Mutational analysis of a minibinder against a Paenibacillaceae glycosyltransferase-like protein

The surface covered by the binder ran from the target's N-terminal strand, across an adjacent helix, to a largely hydrophobic stretch of strands bordered by polar loops and a second helix. The target was a glycosyltransferase-like family protein from Paenibacillaceae. The starting design, a 93-residue minibinder, paired two of its strands with those of the target and laid a helix against the N-terminal segment.

Target sequence: MELIPIEGASSMTAGYNEAMRRSDAKYKVYLHQDVFIIHSHFIYDMLSLFRNNANIGMLGVIGAKTIPASGIWWESGDEVGKVYDSHQGNMALFSASEISGCYETVQVIDGLLMATQYDLPWREDLFQDWHFYDASQCMEFAKAGYTVAVPKQEKPWCLHDSGITRTGLDFAVSRKLFCDTYVNSNIDNTIPT

Starting binder sequence: RRRRRRLLFRYRRRDGDGRDRVGPIFFLDDDVDEDEVRETLRRIRRLLRRRRGRSLVIALRVRLPDGEDILIIIFFDPDDDDVEVEPELEDVD

Structure prediction before any mutation:
Amino acid sequence: MELIPIEGASSMTAGYNEAMRRSDAKYKVYLHQDVFIIHSHFIYDMLSLFRNNANIGMLGVIGAKTIPASGIWWESGDEVGKVYDSHQGNMALFSASEISGCYETVQVIDGLLMATQYDLPWREDLFQDWHFYDASQCMEFAKAGYTVAVPKQEKPWCLHDSGITRTGLDFAVSRKLFCDTYVNSNIDNTIPT
Amino acid sequence: RRRRRRLLFRYRRRDGDGRDRVGPIFFLDDDVDEDEVRETLRRIRRLLRRRRGRSLVIALRVRLPDGEDILIIIFFDPDDDDVEVEPELEDVD
């Protein structure tokens, strides 16, 4: 077991990039401090999916098949995956649409857990806070030609005890930046064919 | 029976409601060097105690049963500097 500490990084994404660059481990799992992995077979199931699917660059436990114009994945209407989540002090099961195969291909996953088998830079130049660093990384993996996926979960793999969720000016700024960078770049007043 | 051990991070807010929160966990094989793990946990405890007001990222390189390595990367929020976080090694069965 080897410990790599990164103290006083300027942002979460800067810290993630430093950790990623200081290790040659192929498989990396990025977590927040308040995520509890309750699936005892998590490591094996994740590795099985990566080893059987070289095109999958990143796995998450909850997300959406399409990203809506708002950039907010839980507004899509085609969410997949499962999590026990705490909002406003209440622990509740969030269980989106069931997955019929081994996994579902998605455009976006929630950043509570993000597992990778390839290293791509986190956009520390754009997203330095709690919001949209995850959607940005999904878009970067898609641009590199990888798929992002959510595995089939018989029961939730994760519990996320976030307490009170912060949304406000920081969220709105990050949402606009994300949309301008990734979503609105696909909106063209001249429609090519 | 398989003897399984797990590494987990337990939260307690210093001025909160007294409820423990349980953060990231992962399971270790029983061939792991327990003295090495306990030394690593002592280092993590020291890092967590001194992080006050600064961000901390902890990356743990763990050997998997099939000989492959995985890196577990955990972000600790600087805004939660009044939270006590304790890494623990537990027997699961």
């Amino acid at each position: 077991m080897e410990l790599i500490p990164i103290e006083g990084a300027s942002s979460m994404t800067a810290g993630y990039n430093e950790a990623m660059r200081r290790s040659d481990a192929k498989y990396k799992v990025y977590l927040h401090q308040d995520v509890f992995i309750i699936h005892s077979h998590f490591i094996y199931d994740m590795l099985s999916l990566f080893r059987n699917n070289a095109n999958i660059g990143m796995l998450g436990v909850i997300g959406a098949k399409t990203i809506p114009a708002s950039g907010i994945w839980w507004e899509s209407g085609d969410e997949v995956g499962k999590v026990y989540d705490s909002h406003q002090g209440n622990m509740a099961l969030f269980s989106a649409s069931e997955i019929s195969g081994c996994y579902e291909t998605v455009q976006v996953i929630d950043g509570l857990l993000m597992a990778t088998q390839y290293d791509l830079p986190w956009r520390e130049d754009l997203f330095q806070d709690w919001h949209f660093y995850d959607a940005s990384q999904c878009m970067e993996f898609a641009k590199a030609g990888y798929t992002v996926a959510v595995p089939k979960q018989e029961k939730p793999w994760c519990l996320h005890d976030s307490g009170i969720t912060r949304t406000g000016l920081d969220f709105a700024v990050s949402r606009k930046l994300f949309c301008d960078t990734y979503v609105n770049s696909n909106i063209d007043n001249t429609i090519p064919t | 029976r398989r003897r399984r051990r797990r590494l987990l991070f337990r939260y307690r807010r210093r001025d909160g409601d007294g409820r423990d929160r349980v953060g990231p966990i992962f399971f270790l094989d029983d061939d792991v060097d327990e003295d090495e793990v306990r030394e690593t946990l002592r280092r993590i405890r020291r890092l967590l105690r001194r992080r006050r007001g600064r961000s901390l990222v902890i990356a743990l390189r763990v050997r998997l049963p099939d000989g492959e390595d995985i890196l577990i990367i955990i972000f600790f929020d600087p805004d939660d500097d009044d939270v006590e976080v304790e890494p623990e090694l537990e027997d699961v069965d």

All structures and binding outcomes described here were computed predictions, and none was measured. Each mutant carried one mutation in the binder and was compared with the baseline, the best design up to that point.

(1) R43G removed the side chain of Arg43, which lay in the binder's helix against target Leu3. Predicted binding became neither stronger nor weaker, and the baseline was kept. Gly43 hardly reached Leu3, and binder Arg54 lost its salt bridge to target Glu7. Binder Leu47 now met Leu3, which may have compensated.

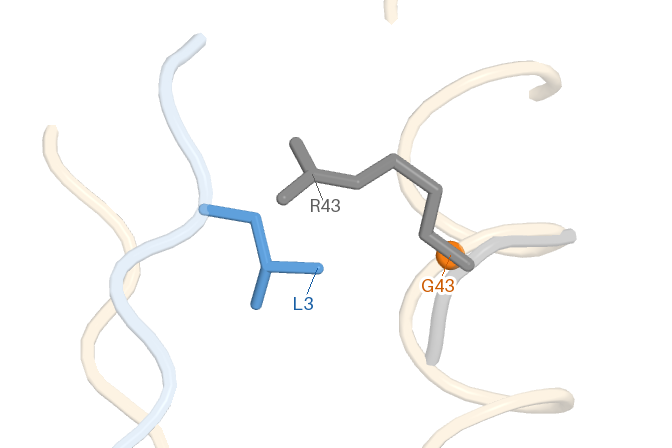
R43G beside target Leu3, with the old side chain in gray, the new residue in orange and the target's residues in blue. The close-ups each come from a single predicted structure, whose polar contacts are dashed; a bond that most other predictions lack is treated as absent in the text.

(2) D69E lengthened an acidic residue of the fourth strand that only grazed target Ala25, Lys26 and Tyr27. Grafting it onto the baseline left the modelled grip unchanged, and it was not retained. Glu69 sat near the like charge of target Asp24, but any repulsion was apparently too mild to matter.

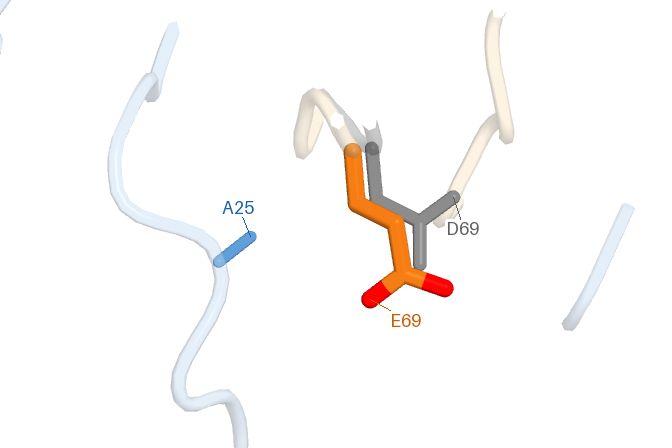
D69E with target Ala25.

(3) L28M replaced a loop leucine in marginal contact with target Met1. The mutant was predicted to be neither tighter nor looser than the baseline and was set aside. Met28 found no lasting partner, suggesting that the position contributed little to the interface.

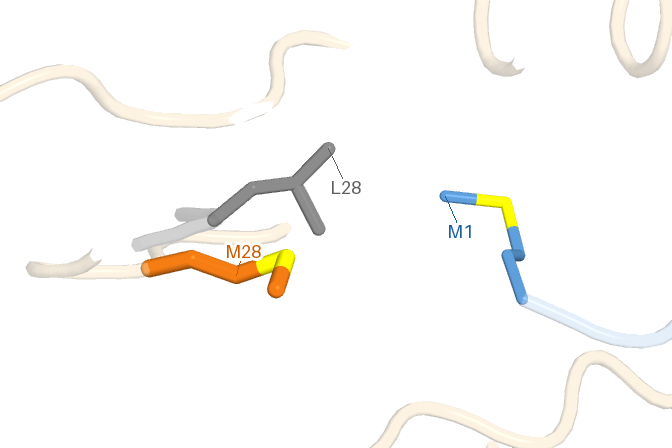
L28M with target Met1.

(4) P24N put a polar side chain in the second strand, where Pro24 had rested on target Leu31 and Gln33. No change in binding was predicted, so proline stayed. Asn24 gave up that packing for a hydrogen bond to the backbone of target Ile37, plausibly an even exchange.

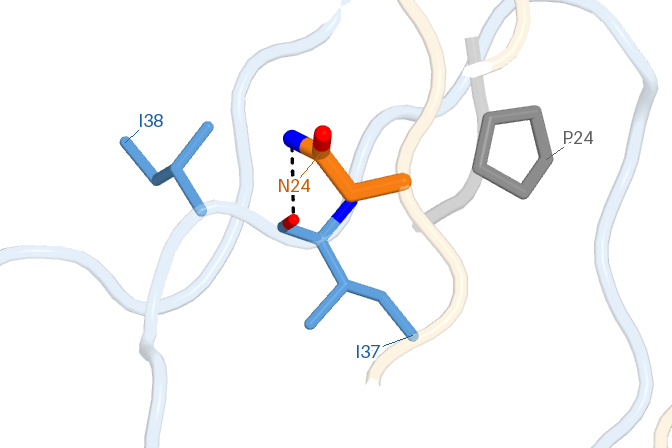
P24N with target Ile37 and Ile38, the old binder superposed on the new pose.

(5) D66H altered a loop aspartate that formed a salt bridge with target Arg51. Adding it to the baseline left the computed hold on the target as it was, and it was dropped. His66 made no stable contact, but binder Glu68 took up a bridge to Arg51, so one acid seemed able to stand in for the other.

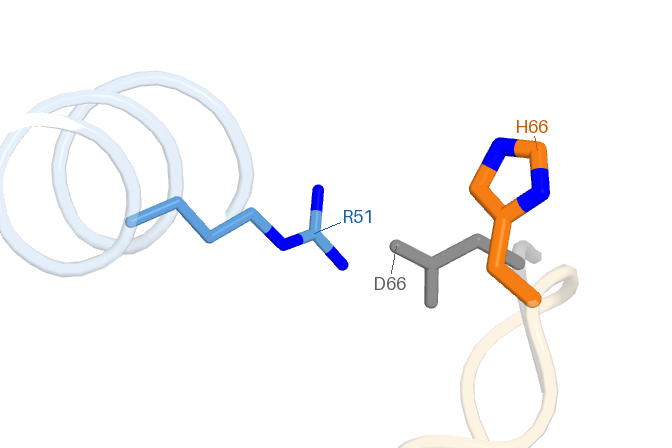
D66H with target Arg51.

(6) I74V shortened a fourth-strand residue that brushed target Leu31, His32 and Gln33. The mutant was expected to bind about as tightly as the baseline and was not adopted. Val74 was equally peripheral, which probably explained the tolerance. Binder Tyr11 lost its contacts with target Gln33 at no evident cost.

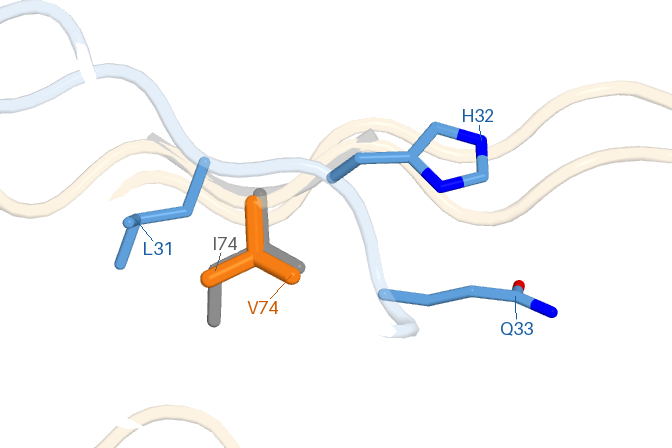
I74V with target Leu31, His32 and Gln33.

(7) F76M exchanged a fourth-strand aromatic ring, which lay against target Gln33, for a flexible chain. Predicted binding neither strengthened nor weakened, and the baseline stood. Met76 still met Gln33, implying that this contact did not require a ring, and binder Ala59 picked up packing with target Ile4.

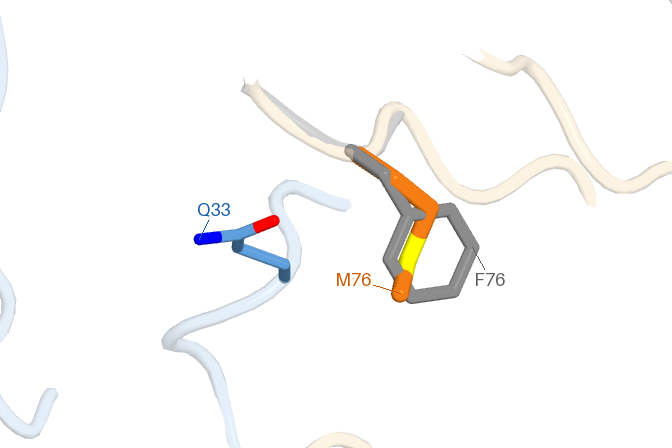
F76M with target Gln33.

(8) F75W enlarged the neighbouring ring, which contacted target Met12, Tyr16 and Trp130 while its backbone paired with target Leu31 and Gln33. Introducing it made no difference to the modelled grip, and phenylalanine was kept. Trp75 preserved most of these interactions but traded Trp130 for target Ser11 and His32. The larger ring appeared to redistribute the packing without improving it.

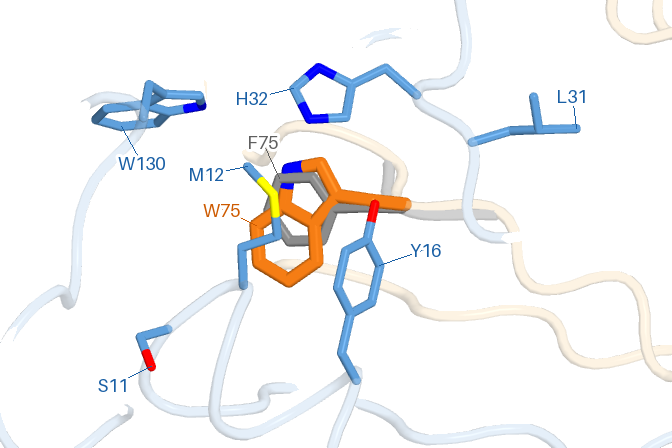
F75W among target Ser11, Met12, Tyr16, Leu31, His32 and Trp130.

(9) R4E reversed the charge of a loop residue near the binder's N terminus that scarcely reached target Ser40. The mutant was computed to be no tighter or looser and was not carried forward. Glu4 had no persistent contact, and charge presumably mattered little where there was no salt bridge to the target to lose.

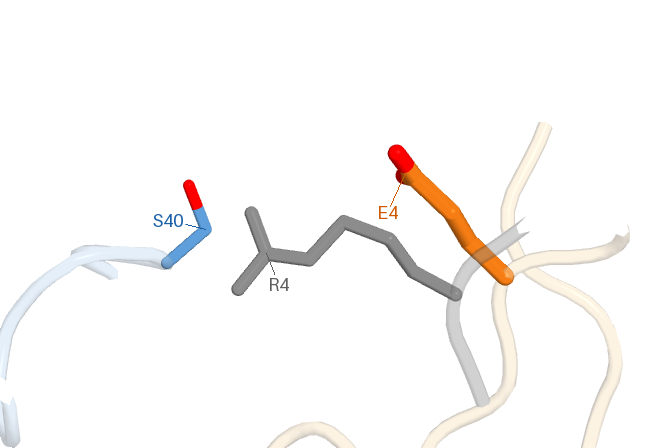
R4E with target Ser40.

(10) R61N shortened a third-strand arginine that hydrogen-bonded to target Ser23, formed a salt bridge with target Asp24 and leaned on target Ala25. The predicted effect on binding was neutral, and arginine remained. Asn61 lost all of these contacts and kept only the existing backbone pairing with target Glu2. That pairing may have been the more important part, since polar side-chain contacts often gain little over interactions with water.

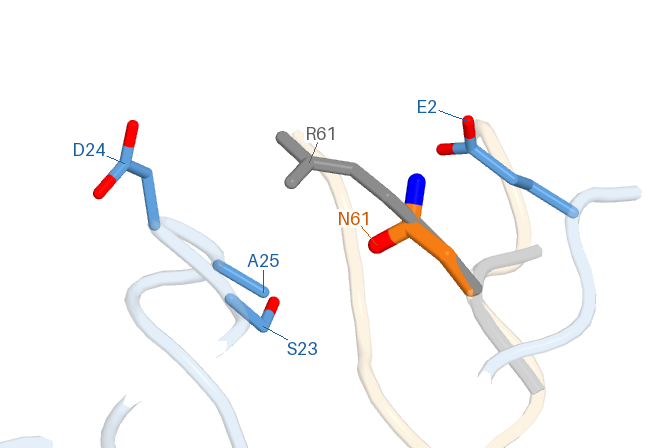
R61N with target Glu2, Ser23, Asp24 and Ala25.

(11) A59V added bulk in the third strand, where Ala59 paired through its backbone with target Ile4. Grafted onto the baseline, it left the expected grip unchanged and was not kept. Val59 maintained the pairing and added packing against target Ile4 and Ala19. Other contacts shifted in both directions, including loss of the bond from binder Arg61 to target Ser23, so the changes may have cancelled.

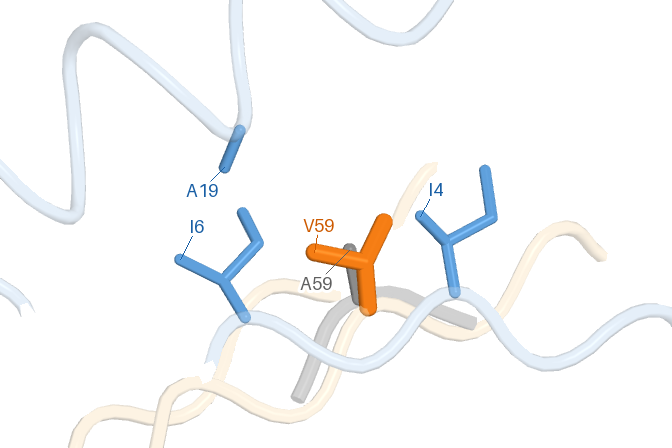
A59V with target Ile4, Ile6 and Ala19.

(12) I25S placed a small polar residue in the second strand, where Ile25 had lain against target Phe36. The mutant was predicted to be a tighter binder and became the baseline. Ser25 still touched Phe36, and it also formed a backbone pairing with target Val35 and a hydrogen bond to the backbone of target Ile37. Binder Arg6 joined the packing on Phe36, binder Arg21 moved its salt bridge from target Asp161 to target Asp34, and binder Phe76 left target Gln33. The smaller side chain probably let the two strands approach closely enough to pair, with the hydroxyl well suited to an exposed backbone group.

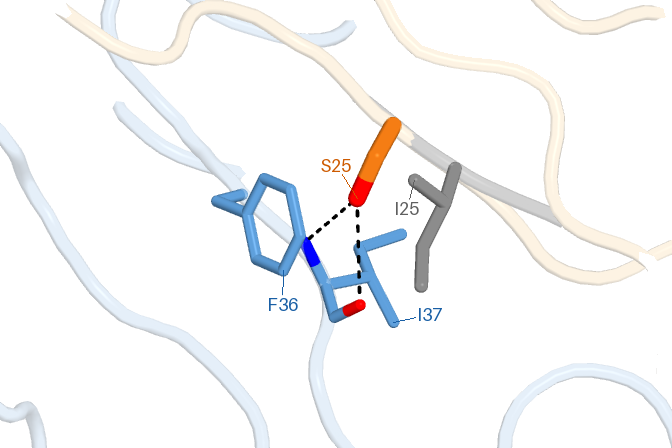
I25S with target Phe36 and Ile37.

(13) P24Y introduced a large aromatic residue next to the new serine, replacing a proline that in this baseline rested on target Gln33. Predicted binding became weaker, and the mutation was rejected. Tyr24 only skimmed target Val35 and Phe36, and binder Ser25 lost its backbone pairing with Val35, while binder Arg21 returned to its earlier salt bridge. The ring was probably too bulky for the close approach of the strands.

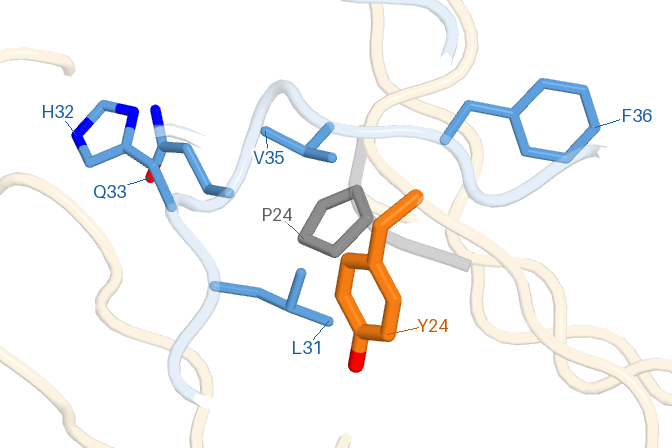
P24Y with target Leu31, His32, Gln33, Val35 and Phe36.

(14) V22L extended a second-strand valine that touched target Phe36 and Asp161 and hydrogen-bonded to the latter through its backbone. Adding it improved the modelled grip, and this mutant, which also carried I25S, became the baseline. Leu22 kept the Phe36 contact and the hydrogen bond, though not the packing on Asp161. The gains lay further along the strand, where binder Pro24 regained target Leu31 and binder Phe27 reached target Ile37. Leucine may have seated the whole strand better, as its own contacts did not explain the result.

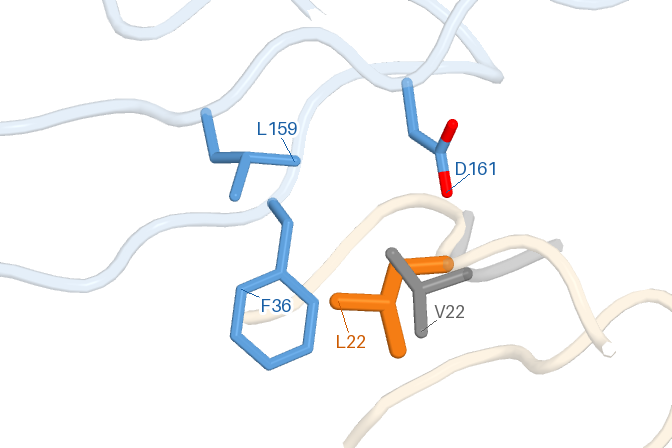
V22L with target Phe36, Leu159 and Asp161.

(15) L8Q made a first-strand residue polar where Leu8 lay against target Phe36. The mutant was predicted to bind neither more nor less tightly, and leucine was retained. Gln8 still covered the ring, presumably with its methylene groups, and binder Leu22 gained packing with target Asp161.

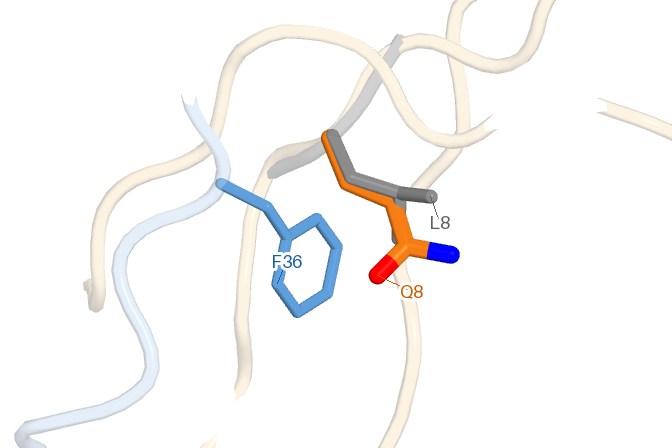
L8Q with target Phe36.

(16) I70V trimmed a fourth-strand isoleucine set among target Tyr27, Val29 and Ile43. Binding was computed to be about as strong as before, and the baseline was unchanged. Val70 kept Tyr27 and met target Met46 in place of the other two, suggesting that this hydrophobic patch could accommodate either branched side chain.

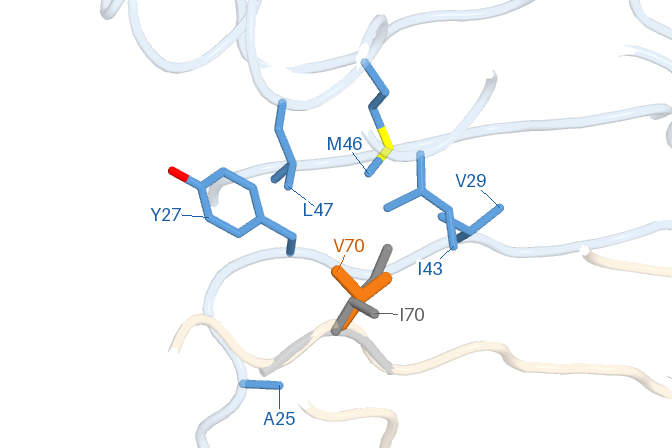
I70V among target Ala25, Tyr27, Val29, Ile43, Met46 and Leu47.

(17) P24A replaced the second-strand proline, now resting on target Leu31 and Gln33, with alanine. The graft left the predicted grip unaltered and was not taken forward. Ala24 lost Leu31 but stayed against Gln33 and formed a backbone hydrogen bond with it, possibly using the amide hydrogen that proline lacks. Binder Ser25 and Phe75 also gained backbone pairing. These gains may have been offset by the loss of Ser25's earlier bond to target Ile37 and of the bridge from binder Arg21 to target Asp34.

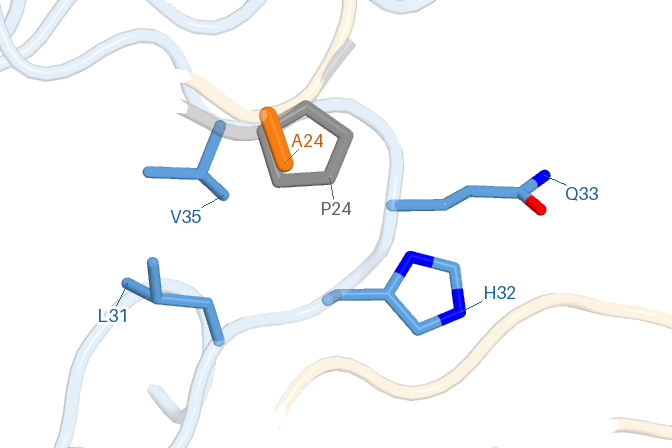
P24A with target Leu31, His32, Gln33 and Val35.

(18) S55L put a hydrophobic residue in the loop before the third strand, where Ser55 hydrogen-bonded to the backbone of target Gly8 and Ala9. The mutant was expected to be neither tighter nor looser, and serine was kept. Leu55 retained the Gly8 pairing and replaced the other bond with packing on target Ala9, Ser11 and Met12, apparently a trade of similar value.

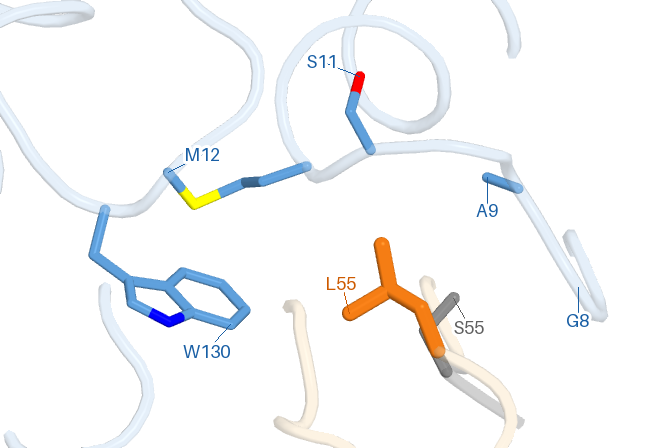
S55L with target Gly8, Ala9, Ser11, Met12 and Trp130.

The best design overall was mutant 14, which carried I25S and V22L. It was predicted to bind far better than the starting design, and its interface was modelled with confidence.

Final binder sequence: RRRRRRLLFRYRRRDGDGRDRLGPSFFLDDDVDEDEVRETLRRIRRLLRRRRGRSLVIALRVRLPDGEDILIIIFFDPDDDDVEVEPELEDVD

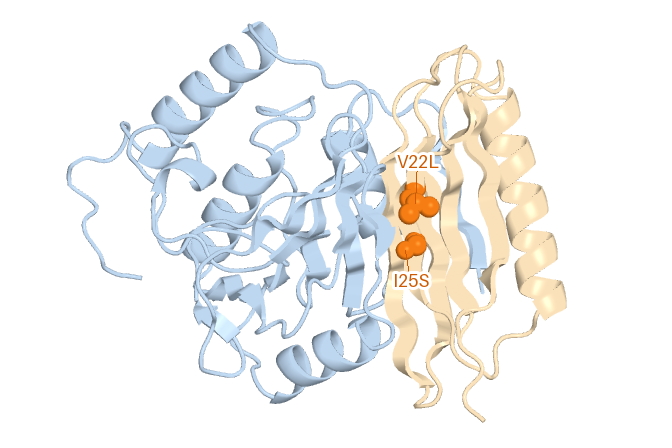
The final complex, with the target in pale blue, the binder in pale orange and the side chains that differ from the start as orange spheres.

Taken together, the predictions favoured a binder that paired its strands with the target's backbone and covered the adjoining hydrophobic surface. Binder Val57, Ala59 and Arg61 paired with target Ile6, Ile4 and Glu2, while binder Leu71 and Ile73 paired with target Tyr27, Val29 and Leu31. Around this core, either isoleucine or valine served at binder position 70, and either phenylalanine or tryptophan at position 75, against target Met12 and Tyr16. Salt bridges to target Glu7, Asp24 and Arg51 lined the interface, but individual ones could be lost or replaced without a predicted penalty.

Both improvements arose in the binder's second strand, beside target Phe36. There the predictions favoured leucine over valine at position 22, tested only alongside Ser25, and a small hydrogen-bonding serine over isoleucine at position 25, facing the backbone of target Val35 and Ile37. Binder position 24 was best kept compact: proline and alanine were comparable, as was asparagine in the starting background. The change to avoid was a bulky ring such as tyrosine at that position, which was accompanied by loss of the neighbouring strand pairing and by weaker predicted binding.